The target is a Roadblock/LAMTOR2 domain-containing protein from Desulfoluna. Its binding site spans a helical face, an exposed strand and the neighbouring loops.

Target sequence: MTTILDFIKIARIKGVDSYCLVAADGRRMAGNTTHADAFCGDLARLARESAKATEDTSFDPPESLSIRGPETSLIIIPVGGYTLGITTAAETPEGPLINDVQAFLRRIRHQHTVSQKS

Starting 76-residue minibinder: MRSRFERILAHVRAKEEEPVSFVYPVYRKDRPDGEPANVVRVRVRNGELTAEFFSPDGEPDEEIVERFERVVEAFR

The two are predicted to dock like this:
């Protein structure tokens, strides 16, 4: 109940035009977009390669990646073993949007951790 | 689509010649709440890739630039 169904609520966050949730193996698990499965797999691979790029360095992996086009931005957020891709209008302030999405994701993960301990 | 990179760009680009920015804010491990020490920005124009470093103190990390350039190359 606190898994894929909770992620559906991401579409209700203000500024999210579409979303795609991708498993570690590249399979699309959820989404309200018409994006092809190959594209969703590309998002997951980009997130993984970007995190790998910081291995054995003084830097932490990025918590988000933004690909900014003239009208649309694509934001990629690693979520444990999953990858969340969202699209938004280019004029949307990304900071508040990313903060809202990540706060929601932290709330889901916190509920999971407390359950496992009890 | 012939490459993974072109598939991603097709979702954010109105015209092939328009620039697209990749933004990767990276944070130093010993300053997790600080400002990003480097913000890696990759620009793609006419099929040519460039990486732009931003650092508040003006000291770019050449290793991070090279590593993220390899990420983009892996998508060709």
């Amino acid at each position: 109940m606190t898994t894929i169904l909770d992620f559906i609520k991401i579409a209700r966050i203000k500024g999210v035009d579409s979303y795609c949730l991708v498993a570690a193996d590249g399979r699309r698990m959820a989404g309200n977009t018409t994006h092809a499965d190959a594209f969703c797999g590309d998002l997951a691979r980009l997130a993984r390669e970007s995190a790998k790029a910081t291995e054995d360095t003084s830097f932490d992996p990025p918590e988000s990646l933004s690909i900014r086009g003239p009208e649309t931005s694509l934001i990629i957020i690693p979520v444990g073993g999953y990858t969340l891709g969202i699209t938004t209008a280019a004029e949307t302030p990304e900071g508040p949007l990313i903060n809202d999405v990540q706060a929601f994701l932290r709330r889901i993960r916190h509920q999971h951790t407390v359950s496992q301990k009890s | 689509m012939r490459s993974r990179f072109e598939r991603i760009l097709a979702h954010v680009r109105a015209k092939e010649e328009e620039p697209v920015s990749f933004v990767y804010p990276v944070y130093r491990k010993d300053r997790p709440d600080g400002e990003p020490a480097n913000v890696v920005r990759v620009r793609v124009r006419n099929g040519e890739l460039t990486a732009e470093f931003f650092s508040p103190d003006g000291e770019p990390d050449e290793e991070i630039v090279e590593r993220f350039e390899r990420v983009v190359e892996a998508f060709r």

All structures and outcomes here are computed, and none has been checked by experiment.

## Variant 1

Problem: The binder's His11, in helix 1, hydrogen-bonds to target His35 and rests against Phe39, while its Arg41, in strand 2, has no stable target contact. How does H11T+R41W look for binding?

Solution: Very poor; predicted binding deteriorates sharply. No reliable pose emerges, so losing the histidine's contacts is only a possible cause.

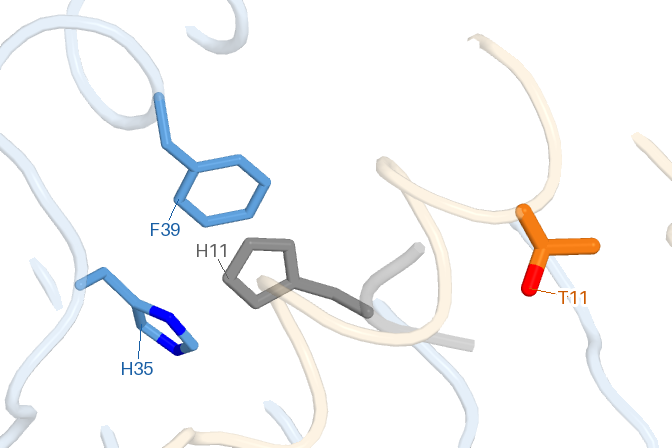
H11T overlaid on the earlier pose, with the old side chain gray, the new one orange, and target His35 and Phe39 blue. Dashes in these pictures mark polar contacts in a single prediction; a bond that most other predictions lack is treated as absent in the text.

## Variant 2

Problem: Binder Tyr24, in strand 1, touches target Ser50 and Leu65; binder Phe68, in helix 2, meets Ser50, Ala53 and Thr54. Does Y24F+F68Y weaken or strengthen the association?

Solution: It strengthens the predicted association and becomes the current lead. Phe24 adds target Leu46, while Tyr68 hydrogen-bonds to Ser50 and leaves Thr54. Either better nonpolar packing or the new hydrogen bonds could be responsible.

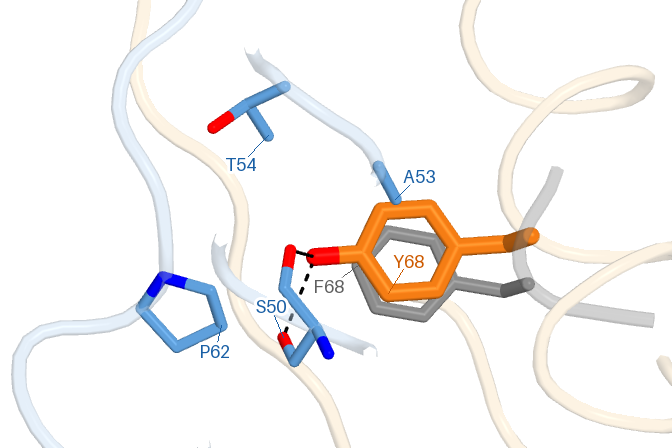
F68Y beside target Ser50, Ala53, Thr54 and Pro62.

## Variant 3

Problem: Binder Val23, in strand 1, pairs backbones with target Ser66 and leans on Arg68. Is binding gained or reduced with V23D?

Solution: Reduced, in the prediction. Asp23 keeps both contacts and adds a salt bridge to Arg68, but binder Phe22 loses target Leu46. Aspartate's poor fit to strands may outweigh the charge pairing.

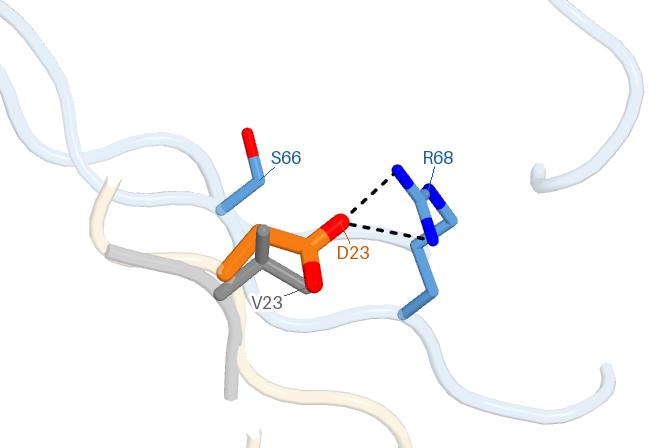
V23D beside target Ser66 and Arg68.

## Variant 4

Problem: Binder Arg7, in helix 1, touches target Ala38 and forms a salt bridge with Asp42; the binder's loop residue Pro19 grazes Arg68, Gly69 and Pro70. How does R7K+P19Y look?

Solution: Poor; modelled binding deteriorates. Both new side chains only brush the target. Losing Arg7's salt bridge may matter, although binder Arg4 picks up one with Asp42.

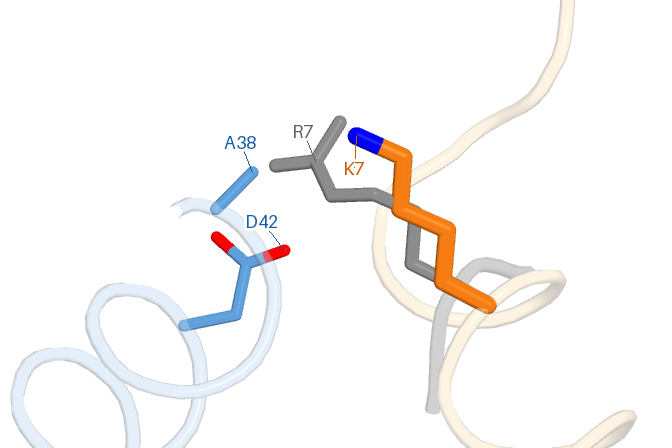
R7K near target Ala38 and Asp42.

## Variant 5

Problem: On the binder's helices, Arg4 meets target Asp42 and the like-charged Arg45, and Phe75 meets Arg45 and Leu46. Does R4A+F75R weaken or strengthen the association?

Solution: It weakens the computed association. Ala4 hardly reaches the target and Arg75 finds no lasting partner, so lost packing may outweigh any relief from repulsion.

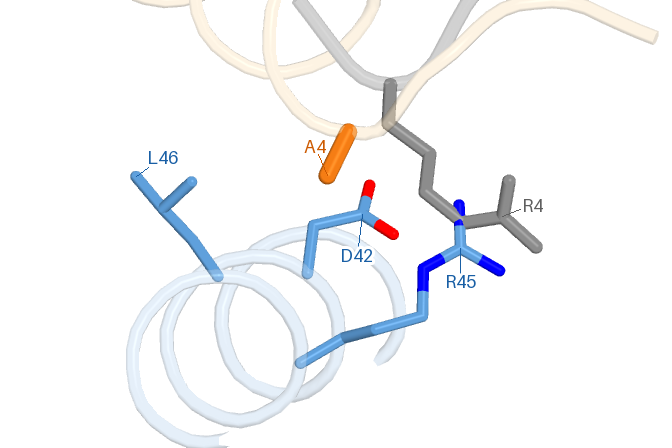
R4A near target Asp42, Arg45 and Leu46.

## Variant 6

Problem: The binder's loop residue Arg28 lies against target Phe59, and its Glu63, in helix 2, against Thr57. Is binding gained or reduced with R28P+E63D?

Solution: Neither; predicted binding is about the same, and the current lead stays. Pro28 still meets Phe59, while the shorter Asp63 only skims Thr57, suggesting that this contact matters little.

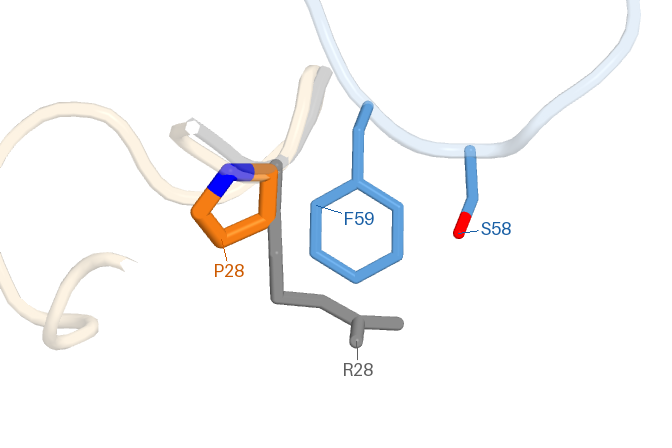
R28P beside target Ser58 and Phe59.

## Variant 7

Problem: Binder Phe24 touches target Leu46, Ser50 and Leu65. The binder's loop residue Lys29 hydrogen-bonds to the backbones of target Thr57 and Ser58 and lies along Ser58 to Asp60. How does F24V+K29F look?

Solution: Very poor; expected binding falls steeply. Val24 touches only Pro62 and Leu65, and Phe29 keeps just the Ser58 backbone bond. Either loss of contacts could explain the drop.

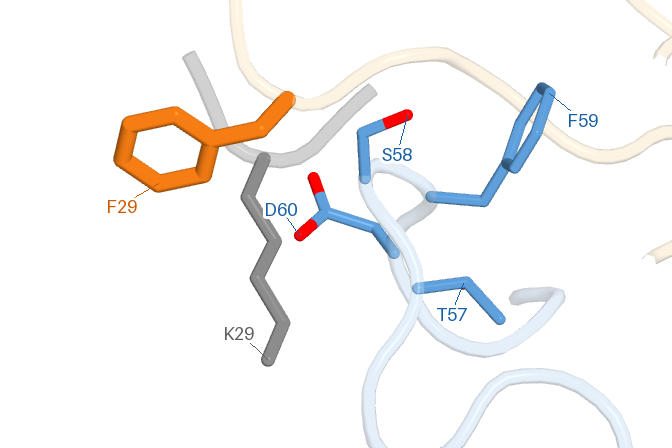
K29F beside target Thr57, Ser58, Phe59 and Asp60.

## Variant 8

Problem: In binder strand 1, Val23 contacts target Ser66 and Arg68, and Val26 touches Phe59. Does V23N+V26Y weaken or strengthen the association?

Solution: It greatly weakens the modelled association. Asn23 adds a hydrogen bond to Ser66 but leaves Arg68, while Tyr26 also reaches Thr54 and Pro62. Asparagine may suit the strand poorly, or the large ring may crowd the target loop.

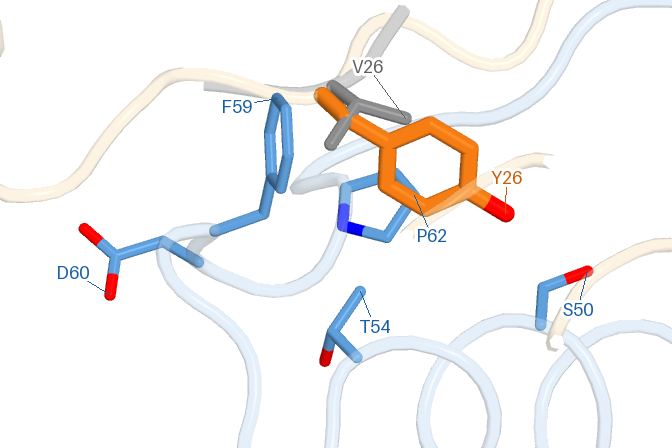
V26Y among target Ser50, Thr54, Phe59, Asp60 and Pro62.

## Variant 9

Problem: Binder Lys29 holds the target loop from Thr57 to Asp60, and binder Tyr68 contacts Ser50 and Ala53. Is binding gained or reduced with K29H+Y68R?

Solution: Greatly reduced, by prediction. The pose is too uncertain to read contacts from. Histidine may lack lysine's reach, or arginine may bring charge into a spot suited to a ring.

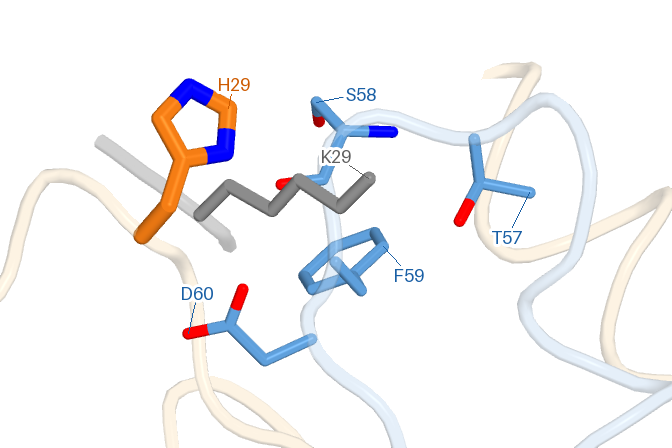
K29H with target Thr57, Ser58, Phe59 and Asp60.

## Variant 10

Problem: Glu18, in a binder loop, rests on target Pro70. How does E18L look for binding?

Solution: Poor; computed binding deteriorates. Leu18 still meets Pro70, but binder Val12 loses target Gly69 and Thr72, hinting that the nonpolar replacement shifts the neighbouring helix.

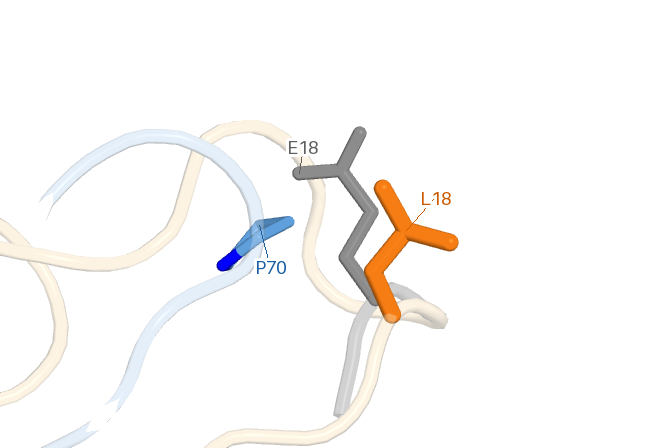
E18L beside target Pro70.

## Variant 11

Problem: Binder Val12, in helix 1, nestles against target Ile67, Gly69 and Thr72; binder Asn38, in strand 2, grazes Phe59. Does V12I+N38S weaken or strengthen the association?

Solution: It weakens the predicted association. Ile12 retains only Thr72, and Ser38 has no consistent contact. The space at position 12 may be too tight for another methyl group, though N38S could also contribute.

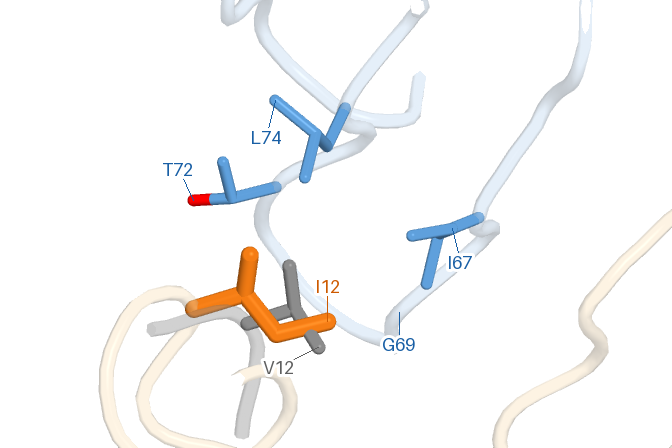
V12I among target Ile67, Gly69, Thr72 and Leu74.

## Variant 12

Problem: In the binder's loops, Pro19 skims target Arg68 to Pro70, and Arg28 touches Phe59. Is binding gained or reduced with P19N+R28Y?

Solution: Reduced, as modelled. Asn19 stays peripheral and Tyr28 keeps Phe59, while binder Ile8 loses target Phe39 and Asp42. The local contacts offer no clear explanation.

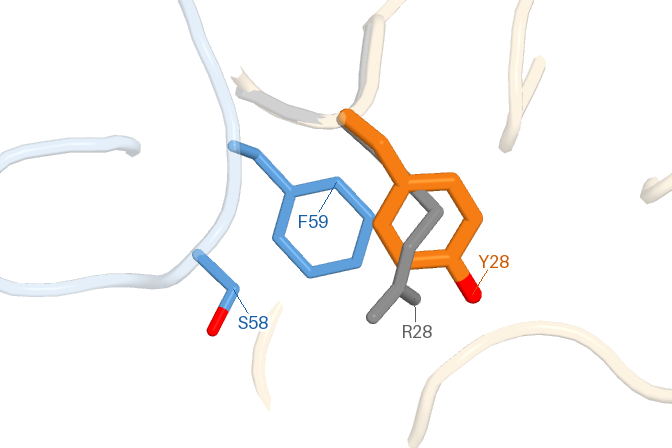
R28Y beside target Ser58 and Phe59.

## Variant 13

Problem: Binder Ser21, in strand 1, pairs backbones with target Arg68. How does S21D look for binding?

Solution: Promising: predicted binding improves, making this the current lead. Asp21 keeps the backbone bond, and binder Phe5 gains target Leu46. Attraction to the positive Arg68 may help, although no salt bridge appears.

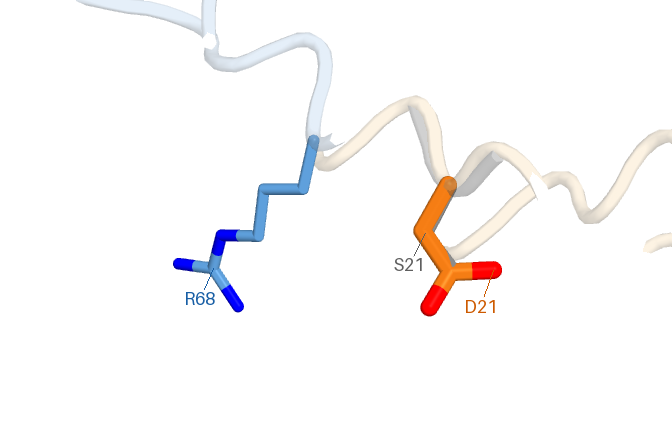
S21D beside target Arg68.

## Variant 14

Problem: Binder Arg4 sits near the like charge of target Arg45, and binder Asn38 brushes Phe59. Does R4M+N38S weaken or strengthen the association?

Solution: It weakens the computed association. Met4 lies against Asp42, Arg45 and Leu46, but Ser38 slips off Phe59 and binder Val12 loses target Leu74. Both variants containing N38S fare worse, though neither isolates it.

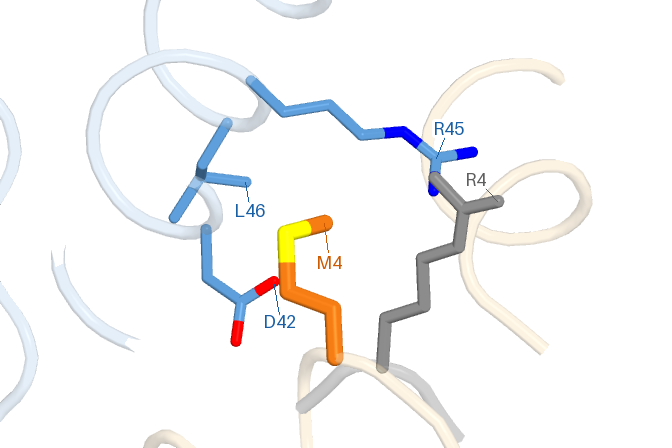
R4M beside target Asp42, Arg45 and Leu46.

## Variant 15

Problem: In binder helix 2, Tyr68 hydrogen-bonds to target Ser50 and touches Ala53, while Phe75 rests on Leu46. Is binding gained or reduced with Y68F+F75L?

Solution: Gained, in the prediction, and this becomes the current lead. Phe68 gives up the hydrogen bonds but adds Thr54 and Pro62, while Leu75 only grazes Leu46. The hydroxyl seems dispensable, which hints, without proof, that Y24F drove the gain in variant 2.

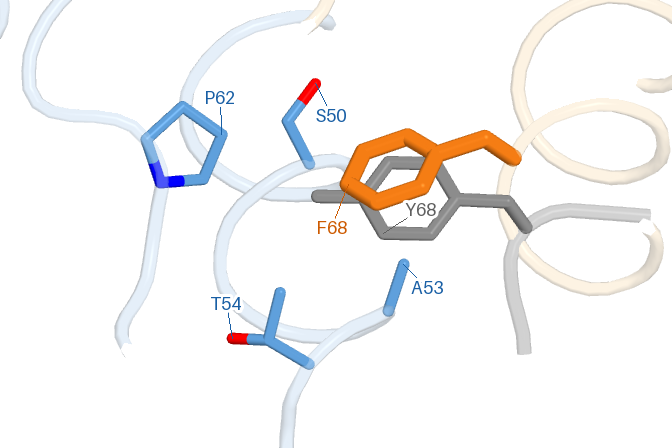
Y68F among target Ser50, Ala53, Thr54 and Pro62.

## Variant 16

Problem: Binder Glu18 touches target Pro70, and binder Val23 contacts Ser66 and Arg68. How does E18D+V23I look?

Solution: Unremarkable, with expected binding essentially unchanged, so the current lead stays. Both residues keep their contacts, probably because the substitutions preserve an acid at 18 and a branched nonpolar side chain at 23.

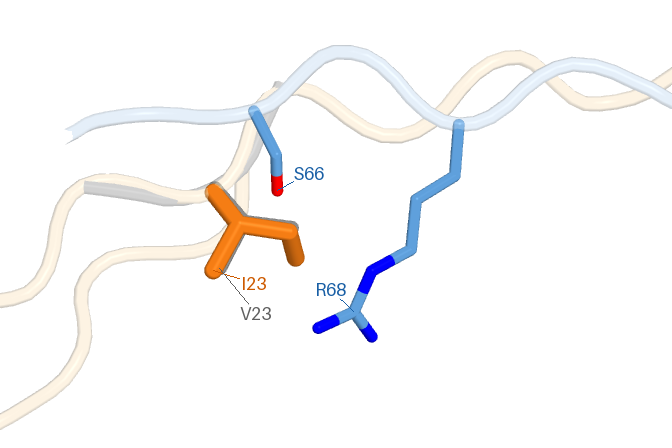
V23I beside target Ser66 and Arg68.

## What the target wants

The best design is variant 15, which differs from the start by S21D+Y24F+F75L and is predicted to bind far better.

Final sequence: MRSRFERILAHVRAKEEEPVDFVFPVYRKDRPDGEPANVVRVRVRNGELTAEFFSPDGEPDEEIVERFERVVEALR

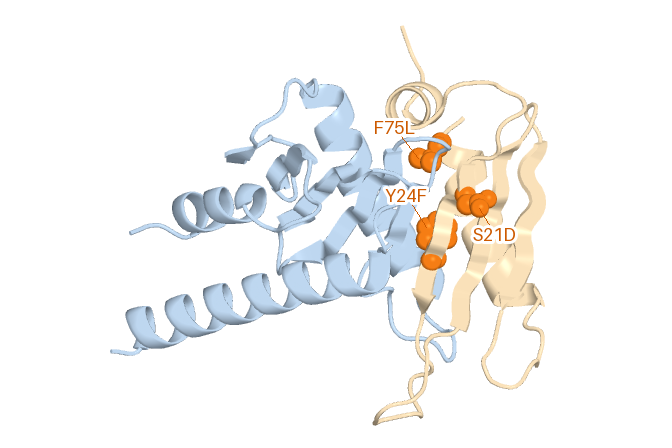
The final complex, with the target pale blue, the binder pale orange and the side chains that differ from the start as orange spheres.

The predictions favor a binder strand that pairs with target Ser66 and Arg68, carrying aspartate at 21 and valine or isoleucine at 23. Placement of the acid matters: aspartate helps at 21 but hurts at 23, despite forming a salt bridge there. Against the target surface around Ser50, the best-ranked combination has phenylalanines at binder positions 24 and 68, with leucine accepted at 75.

On one flank, the favored designs keep binder Arg7 for target Asp42, His11 for His35 and Phe39, a compact Val12, and an acid at 18. On the other, they keep binder Val26 and Lys29 against the target's Phe59 loop.

The predictions argue against leucine at 18. They also disfavor shrinking 24, enlarging 12 or 26, placing arginine at 68, and replacing His11 or Lys29, although each of these warnings comes from paired substitutions.